The chemical problem at this site is how to cover small patches of hydrocarbon on a mostly helical surface while accommodating the arginines, lysines and acidic side chains around them. The target is a DUF6306 domain-containing protein from Alphaproteobacteria, and the binder is a 78-residue minibinder. All structures and outcomes here come from a computational model, so they are plausible predictions that no measurement has checked.

Target sequence: MSKGAFSVTPSDDRTNHSEPGLSAQNELIDDLNILLEAERAGTRVAISSAKDTASADLKKFLASLKHDEAHWCDMLTRNIEKVNGTPSLRCGDFYDKAMAIDDILERLDFLNRGQAWVVRKLDDLIARVENTELRSDLQLMHDNHRASIAETTRILQAAK

Starting binder sequence: DDEAFEEVKARMRELIDALDDAPTPEEYEYLFAEFFMVFSRYLYENGYGKDGHDSPEMEELWALVDEFLDRMDERERR

Folding the sequences together gives this model.
Amino acid sequence: MSKGAFSVTPSDDRTNHSEPGLSAQNELIDDLNILLEAERAGTRVAISSAKDTASADLKKFLASLKHDEAHWCDMLTRNIEKVNGTPSLRCGDFYDKAMAIDDILERLDFLNRGQAWVVRKLDDLIARVENTELRSDLQLMHDNHRASIAETTRILQAAK
Amino acid sequence: DDEAFEEVKARMRELIDALDDAPTPEEYEYLFAEFFMVFSRYLYENGYGKDGHDSPEMEELWALVDEFLDRMDERERR
Repeated sequence: MSKGAFSVTPSDDRTNHSEPGLSAQNELIDDLNILLEAERAGTRVAISSAKDTASADLKKFLASLKHDEAHWCDMLTRNIEKVNGTPSLRCGDFYDKAMAIDDILERLDFLNRGQAWVVRKLDDLIARVENTELRSDLQLMHDNHRASIAETTRILQAAK
Repeated sequence: DDEAFEEVKARMRELIDALDDAPTPEEYEYLFAEFFMVFSRYLYENGYGKDGHDSPEMEELWALVDEFLDRMDERERR
């Protein structure tokens, strides 16, 4: 209980900043930034991995993937800015972990698991986002990643 | 178009050159994040979306991305 009376206490929320709007906006910014960091790392993996294979088909797929990921990075950046957030310049360890895998097919499988993580994150986020334009953008990103996962899976299965 | 293209190239080149003064891998990654954000914004604003288009302009900008990453990889090996 606060120090004293329930009904006579002024509603001064500045000392306890638990306002739903501010907390929800910070969560949205955090979620969009986590996705941005993942997409940037995935782009780096796709570019570097295209240099590590002689397969023309795999090079073509990785080129398509990097083009898609550049699009999603811009979409995420713009939406972070619209809600007065700062786009993250942080790096996670996903790139280093992926590139430590020497075998190109094993690395592609690792990338695919990262894309599956992105899809699960998008499912959770889409369920909570009220802004219609952002939800539509996230849905397009989600559908694109599911298509990419399916194509990656086909490539991996064909290589076995 | 031509003016926007030359401006984005100049900015991307500046960020590549900034690698010479970045002392840590973390700083390289921050520079790459800014570099890629500049590039991806240009693609969107100029209608290059998700096409995977192989225009000469697109090839030129992606070559700058490749150069940035090659320079980062060389610095990390040292």

The binder meets the target with its second and third helices. From the second, F32 and A33 lie against the target's R40, and F36 rests on target T43, A70 and C73. From the third, W62 covers target K66, H67 and A70, and L69 touches target R44 and I47. Salt bridges join binder E29 and E76 to target R44, binder R41 to target E81, and binder D70 to target K51. Replacements always refer to the binder, and each design is compared with the current lead, which at first is the starting sequence.

The first design, L69M, is predicted to be tolerated, with no gain that would displace the starting sequence. Methionine lies against target R44 and I47 just as leucine does, and a salt bridge appears elsewhere between binder E45 and target R78. Both side chains offer a similar amount of nonpolar surface, which may be all that this spot on the third helix requires.

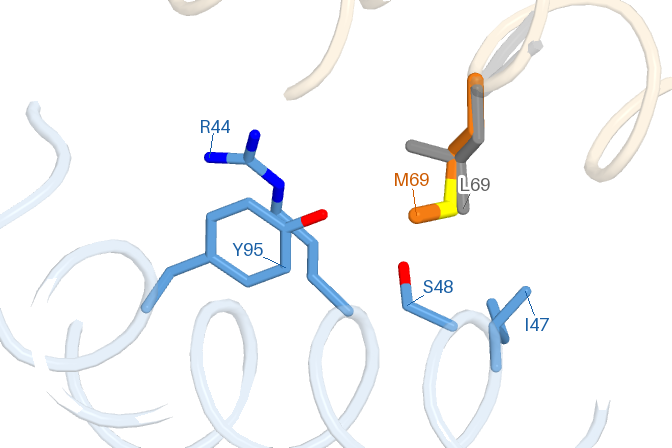
L69M beside target R44, I47, S48 and Y95, with the old side chain gray, the new one orange and the target's residues blue. These views use one predicted model apiece and draw its polar contacts as dashes; the discussion ignores those that don't recur across predictions.

With F36L+Y44W, the modelled interface deteriorates sharply. In the second helix, leucine 36 keeps target T43 and picks up R40, but no longer reaches A70 and C73. Tryptophan 44 leaves target D74 and R78 for H71, and binder W62 also loses touch with target A70. Uncovering the small nonpolar target residues is a plausible cost, although either replacement could be responsible.

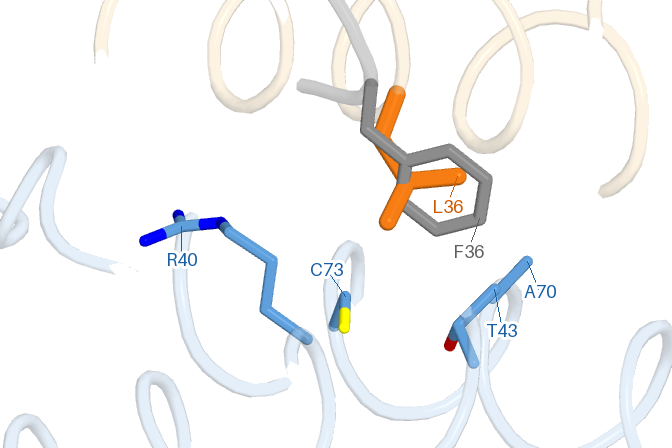
F36L with target R40, T43, A70 and C73.

S40A+H53A ranks better and becomes the current lead. Alanine 40, in the second helix, keeps serine's contact with target A70 and adds D74. In the loop before the third helix, alanine 53 touches target H67, whereas histidine had no consistent partner. Alanine favors a helix more than serine does, and it has no hydroxyl to bury against a methyl group. That could explain the gain, but the two replacements arrive together and neither can claim it alone.

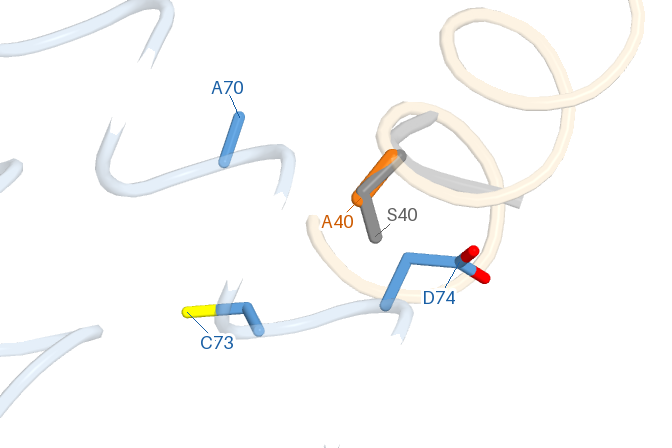
S40A with target A70, C73 and D74.

A53T leaves the ranking essentially unchanged, and alanine is kept. Threonine gives up the contact with target H67 and finds no lasting substitute. Since this costs nothing evident, the contact from loop position 53 probably contributes little.

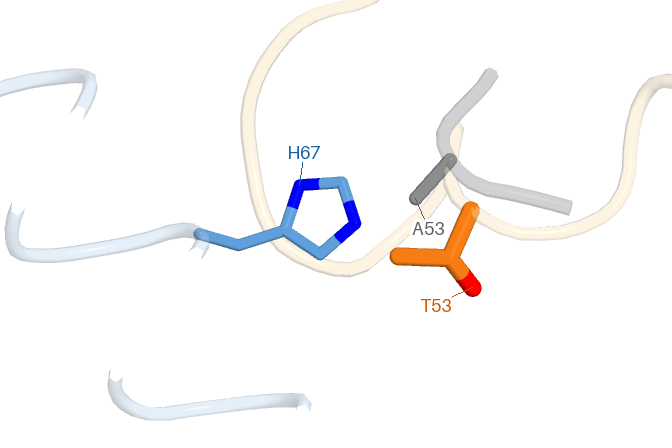
A53T near target H67.

The next design, D73Y, is predicted to be tolerated without advantage, so the current lead stands. Aspartate on the third helix only grazes target R44 and Y95. Tyrosine reaches farther, lying against Y95 and hydrogen bonding to target R44, S48 and Y95. Meanwhile target H67 loses its contact with binder A53 and its hydrogen bond to W62, gaining one to the backbone of G49. New hydrogen bonds often just replace bonds to water, which may be why a richer set of contacts brings no benefit.

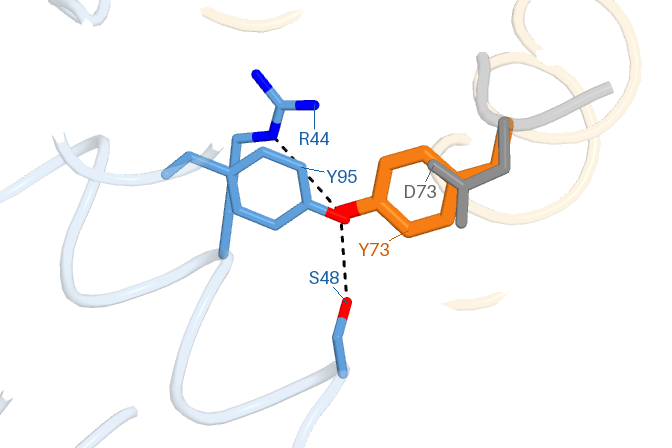
D73Y with target R44, S48 and Y95.

E34Q+W62A is expected to be a much weaker binder. Glutamine 34, in the second helix, makes fuller contact with target L89 than glutamate did. Alanine 62 still touches target K66, but loses both the packing and the hydrogen bond that tryptophan made with H67. Binder Y44 also parts from target H71. Removing a large indole ring seems the likelier cause, though this pair does not isolate it.

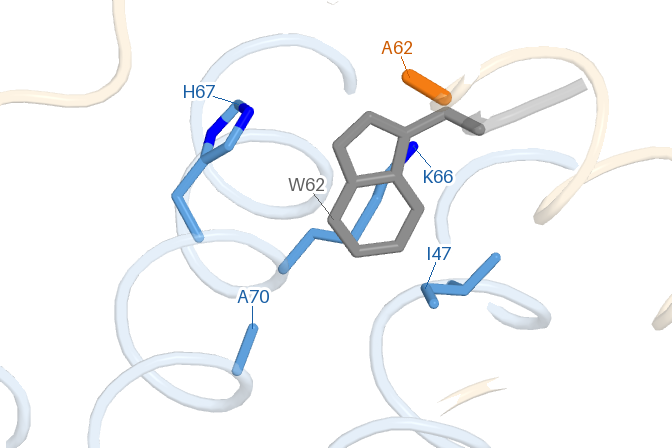
W62A with target I47, K66, H67 and A70.

Y44Q ranks about level with the current lead and is not carried forward. Tyrosine here spans target H71, D74 and R78, while glutamine touches only D74. The aromatic ring looks well engaged, yet it appears to be dispensable.

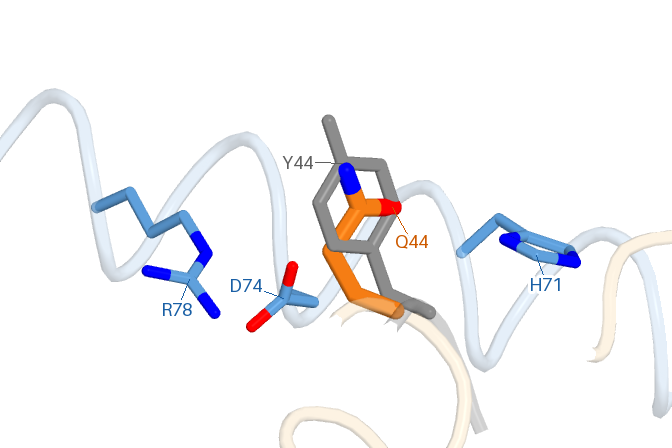
Y44Q with target H71, D74 and R78.

F36Y+R41K is predicted to be severely damaging. Tyrosine 36 retains phenylalanine's neighbors, target T43, A70 and C73, but brings a hydroxyl into largely nonpolar surroundings. Lysine 41 hardly reaches target D74, whereas arginine forms salt bridges with both D74 and E81. The bridge from binder K50 to target D68 goes too, as does the contact of A53 with target H67. A poorly solvated hydroxyl and lost charge pairing are both reasonable explanations, so even these conservative replacements deserve caution.

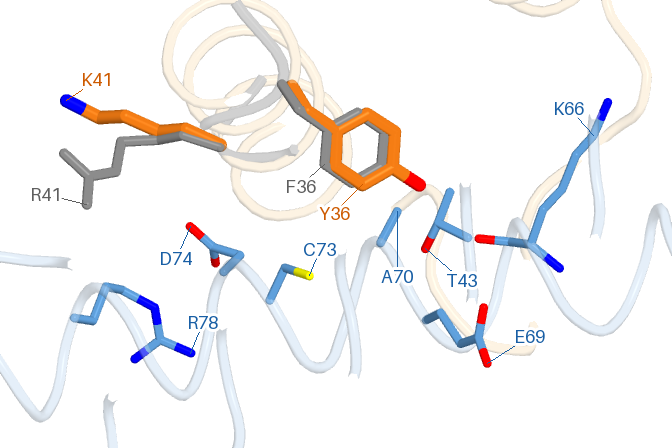
F36Y+R41K with target residues including T43, A70, C73, D74 and R78.

The modelled interface improves with M58V, which joins S40A+H53A in the current lead. Position 58, in the third helix, only brushes target H67 with either side chain, so its own contacts do not explain the gain. Nearby, binder W62 now reaches target I47 and A70, while the bridge between binder K50 and target D68 is lost. The smaller valine may act indirectly by letting the helix settle differently.

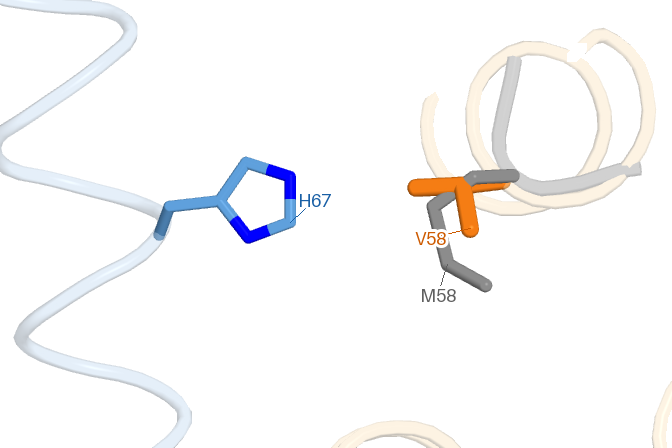
M58V near target H67.

V65K ranks far worse and is dropped. Valine on the third helix makes only glancing contact with target I47, and with lysine the model cannot place the binder reliably, so there are no new contacts to interpret. A long, charged side chain may be hard to accommodate beside I47 and target K66, or it may disturb the binder's own packing. A residue that hardly touches the target is not necessarily free to change.

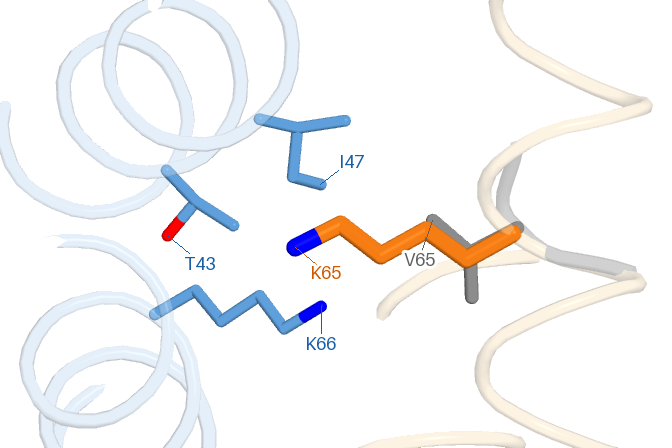
V65K laid onto the earlier design's pose, with target T43, I47 and K66.

Y30A is predicted to be tolerated, and the current lead is retained. Alanine in the second helix still touches target L89, suggesting that the tyrosine ring adds little. Elsewhere, binder D54, D73 and E76 gain polar contacts with target H67, Y95 and R44, respectively, while W62 slips away from target I47 and A70. These shifts have no clear net effect.

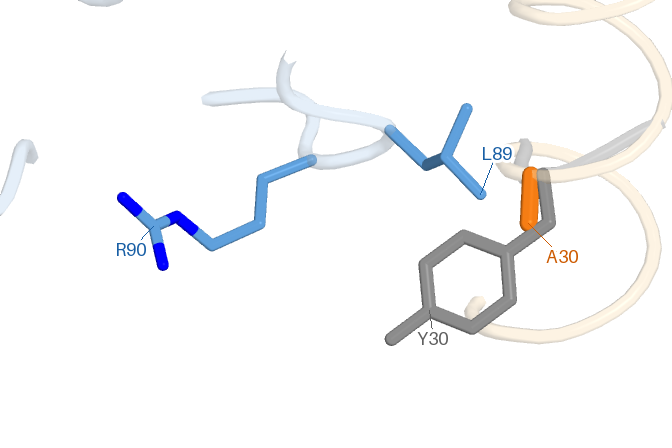
Y30A with target L89 and R90.

For Y44R, the modelled interface is neither better nor worse, so tyrosine stays. Arginine gives up target H71, keeps D74 and R78, and forms a salt bridge with D74, although it also puts a positive charge close to R78. At the same time, binder R41 loses its bridges to target D74 and E81. The new arginine seems to take over charge pairing from its neighbor instead of adding to it.

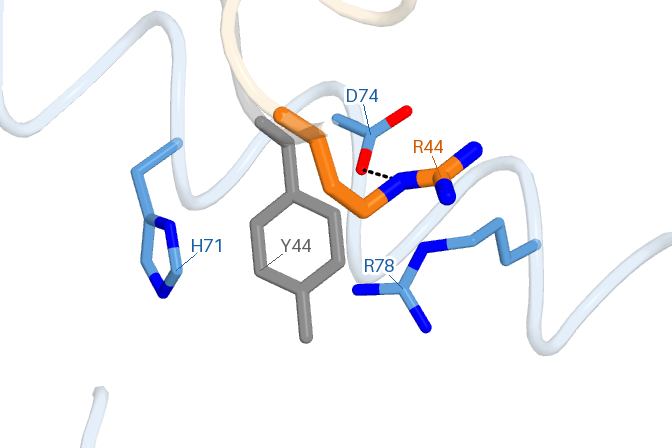
Y44R with target H71, D74 and R78.

Y44R+W62K is predicted to weaken binding greatly. No dependable arrangement of the complex emerges, so the old contacts have no counterparts to compare. Because Y44R alone is tolerated, the result points to W62K, at least in this combination. Tryptophan covers target I47, K66, H67 and A70, and lysine would exchange that broad surface for a thin chain whose charge could repel K66.

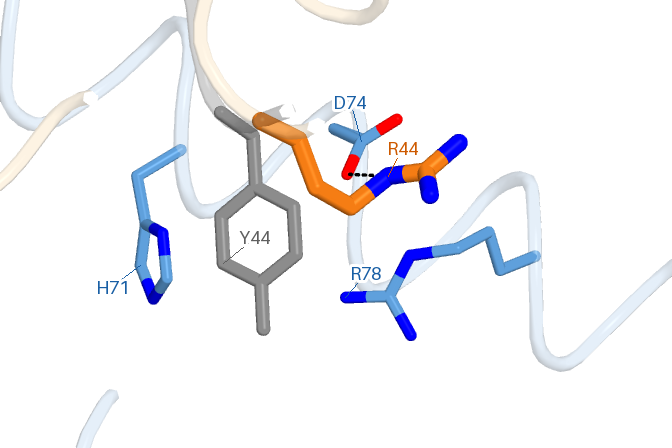
The Y44R replacement of Y44R+W62K, with target H71, D74 and R78.

A40M+D73S ranks far below the current lead. Methionine 40 touches target A70, as alanine does, and also D74. Serine 73 loses aspartate's faint contacts with target R44 and Y95. The contacts alone offer little explanation, and this design cannot separate added bulk at one position from lost charge at the other.

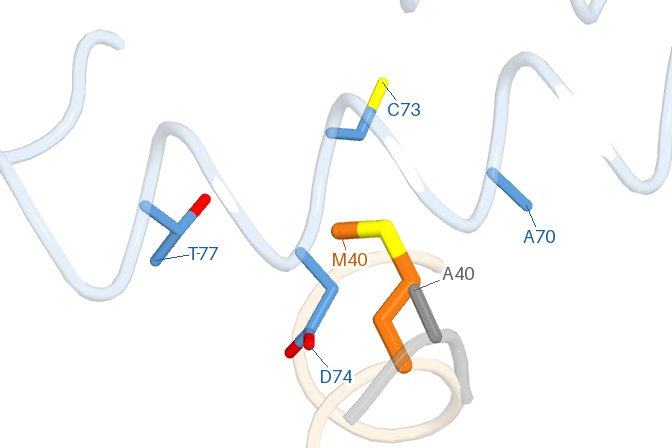
A40M, from A40M+D73S, with target A70, C73, D74 and T77.

A40M on its own is predicted to be strongly damaging, so the previous decline does not require D73S. Methionine again lies against target A70 and D74, and binder R41 loses its salt bridge to D74. The likely reason is crowding: the helices approach closely enough for serine or alanine, and a longer side chain may wedge them apart.

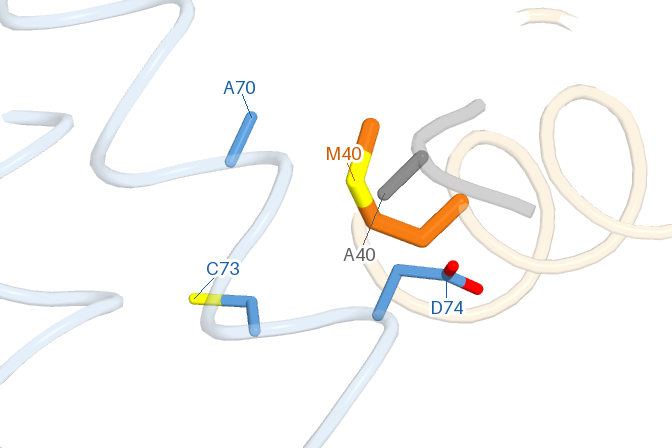
A40M alone, with target A70, C73 and D74.

Y44H+D70N is expected to bind about as well as the current lead and is not adopted. Histidine 44 keeps target D74 and R78 but not H71. On the third helix, asparagine 70 turns the salt bridge with target K51 into a hydrogen bond. The surrounding contacts shift as they do with Y30A. Unless the two replacements offset each other, a neutral polar partner seems sufficient for K51.

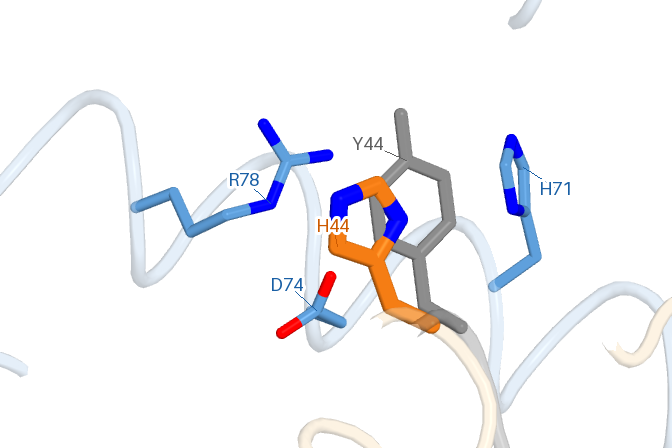
Y44H with target H71, D74 and R78.

K50L is predicted to strengthen binding and becomes the current lead. By this stage, lysine in the binder's loop has no stable contact with the target. Leucine settles against target D68, H71 and W72. Histidine and tryptophan rings offer good surfaces for an aliphatic side chain, so the gain probably comes from burying a patch that lysine leaves unused.

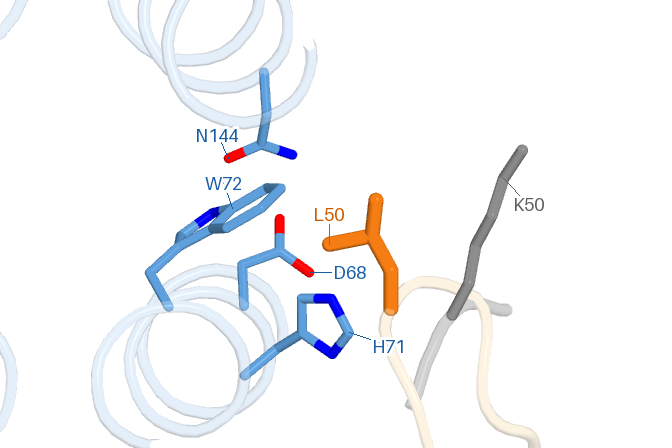
K50L with target D68, H71, W72 and N144.

The best design overall carries S40A+K50L+H53A+M58V. It ranks far better than the starting sequence, and the model is confident in its interface.

Final binder sequence: DDEAFEEVKARMRELIDALDDAPTPEEYEYLFAEFFMVFARYLYENGYGLDGADSPEVEELWALVDEFLDRMDERERR

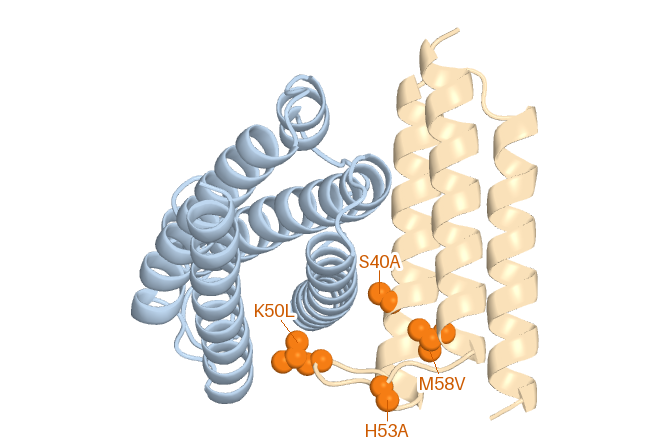
The final complex, with the target pale blue, the binder pale orange and the side chains that differ from the start as orange spheres.

The predictions favor a close, largely nonpolar fit around target A70. Binder position 40 should be small, with alanine in the best design and methionine clearly disfavored. Beside it, the safest choices are F36 against target T43, A70 and C73, and W62 against target K66, H67 and A70. Every design that changes either aromatic ranks far worse, although each also carries a second replacement. Leucine at 50 extends the interface onto target H71 and W72, and valine at 58 helps, apparently indirectly.

Around this center, the predictions support keeping R41 opposite target D74 and E81, though its contribution is never isolated. Position 69 accepts leucine or methionine, and there is latitude at 30, 44, 53, 70 and 73, where added polar contacts bring no evident gain. The things to avoid are bulk at 40, lysine at 62 or 65, and loss of the nonpolar aromatic surface at 36 and 62.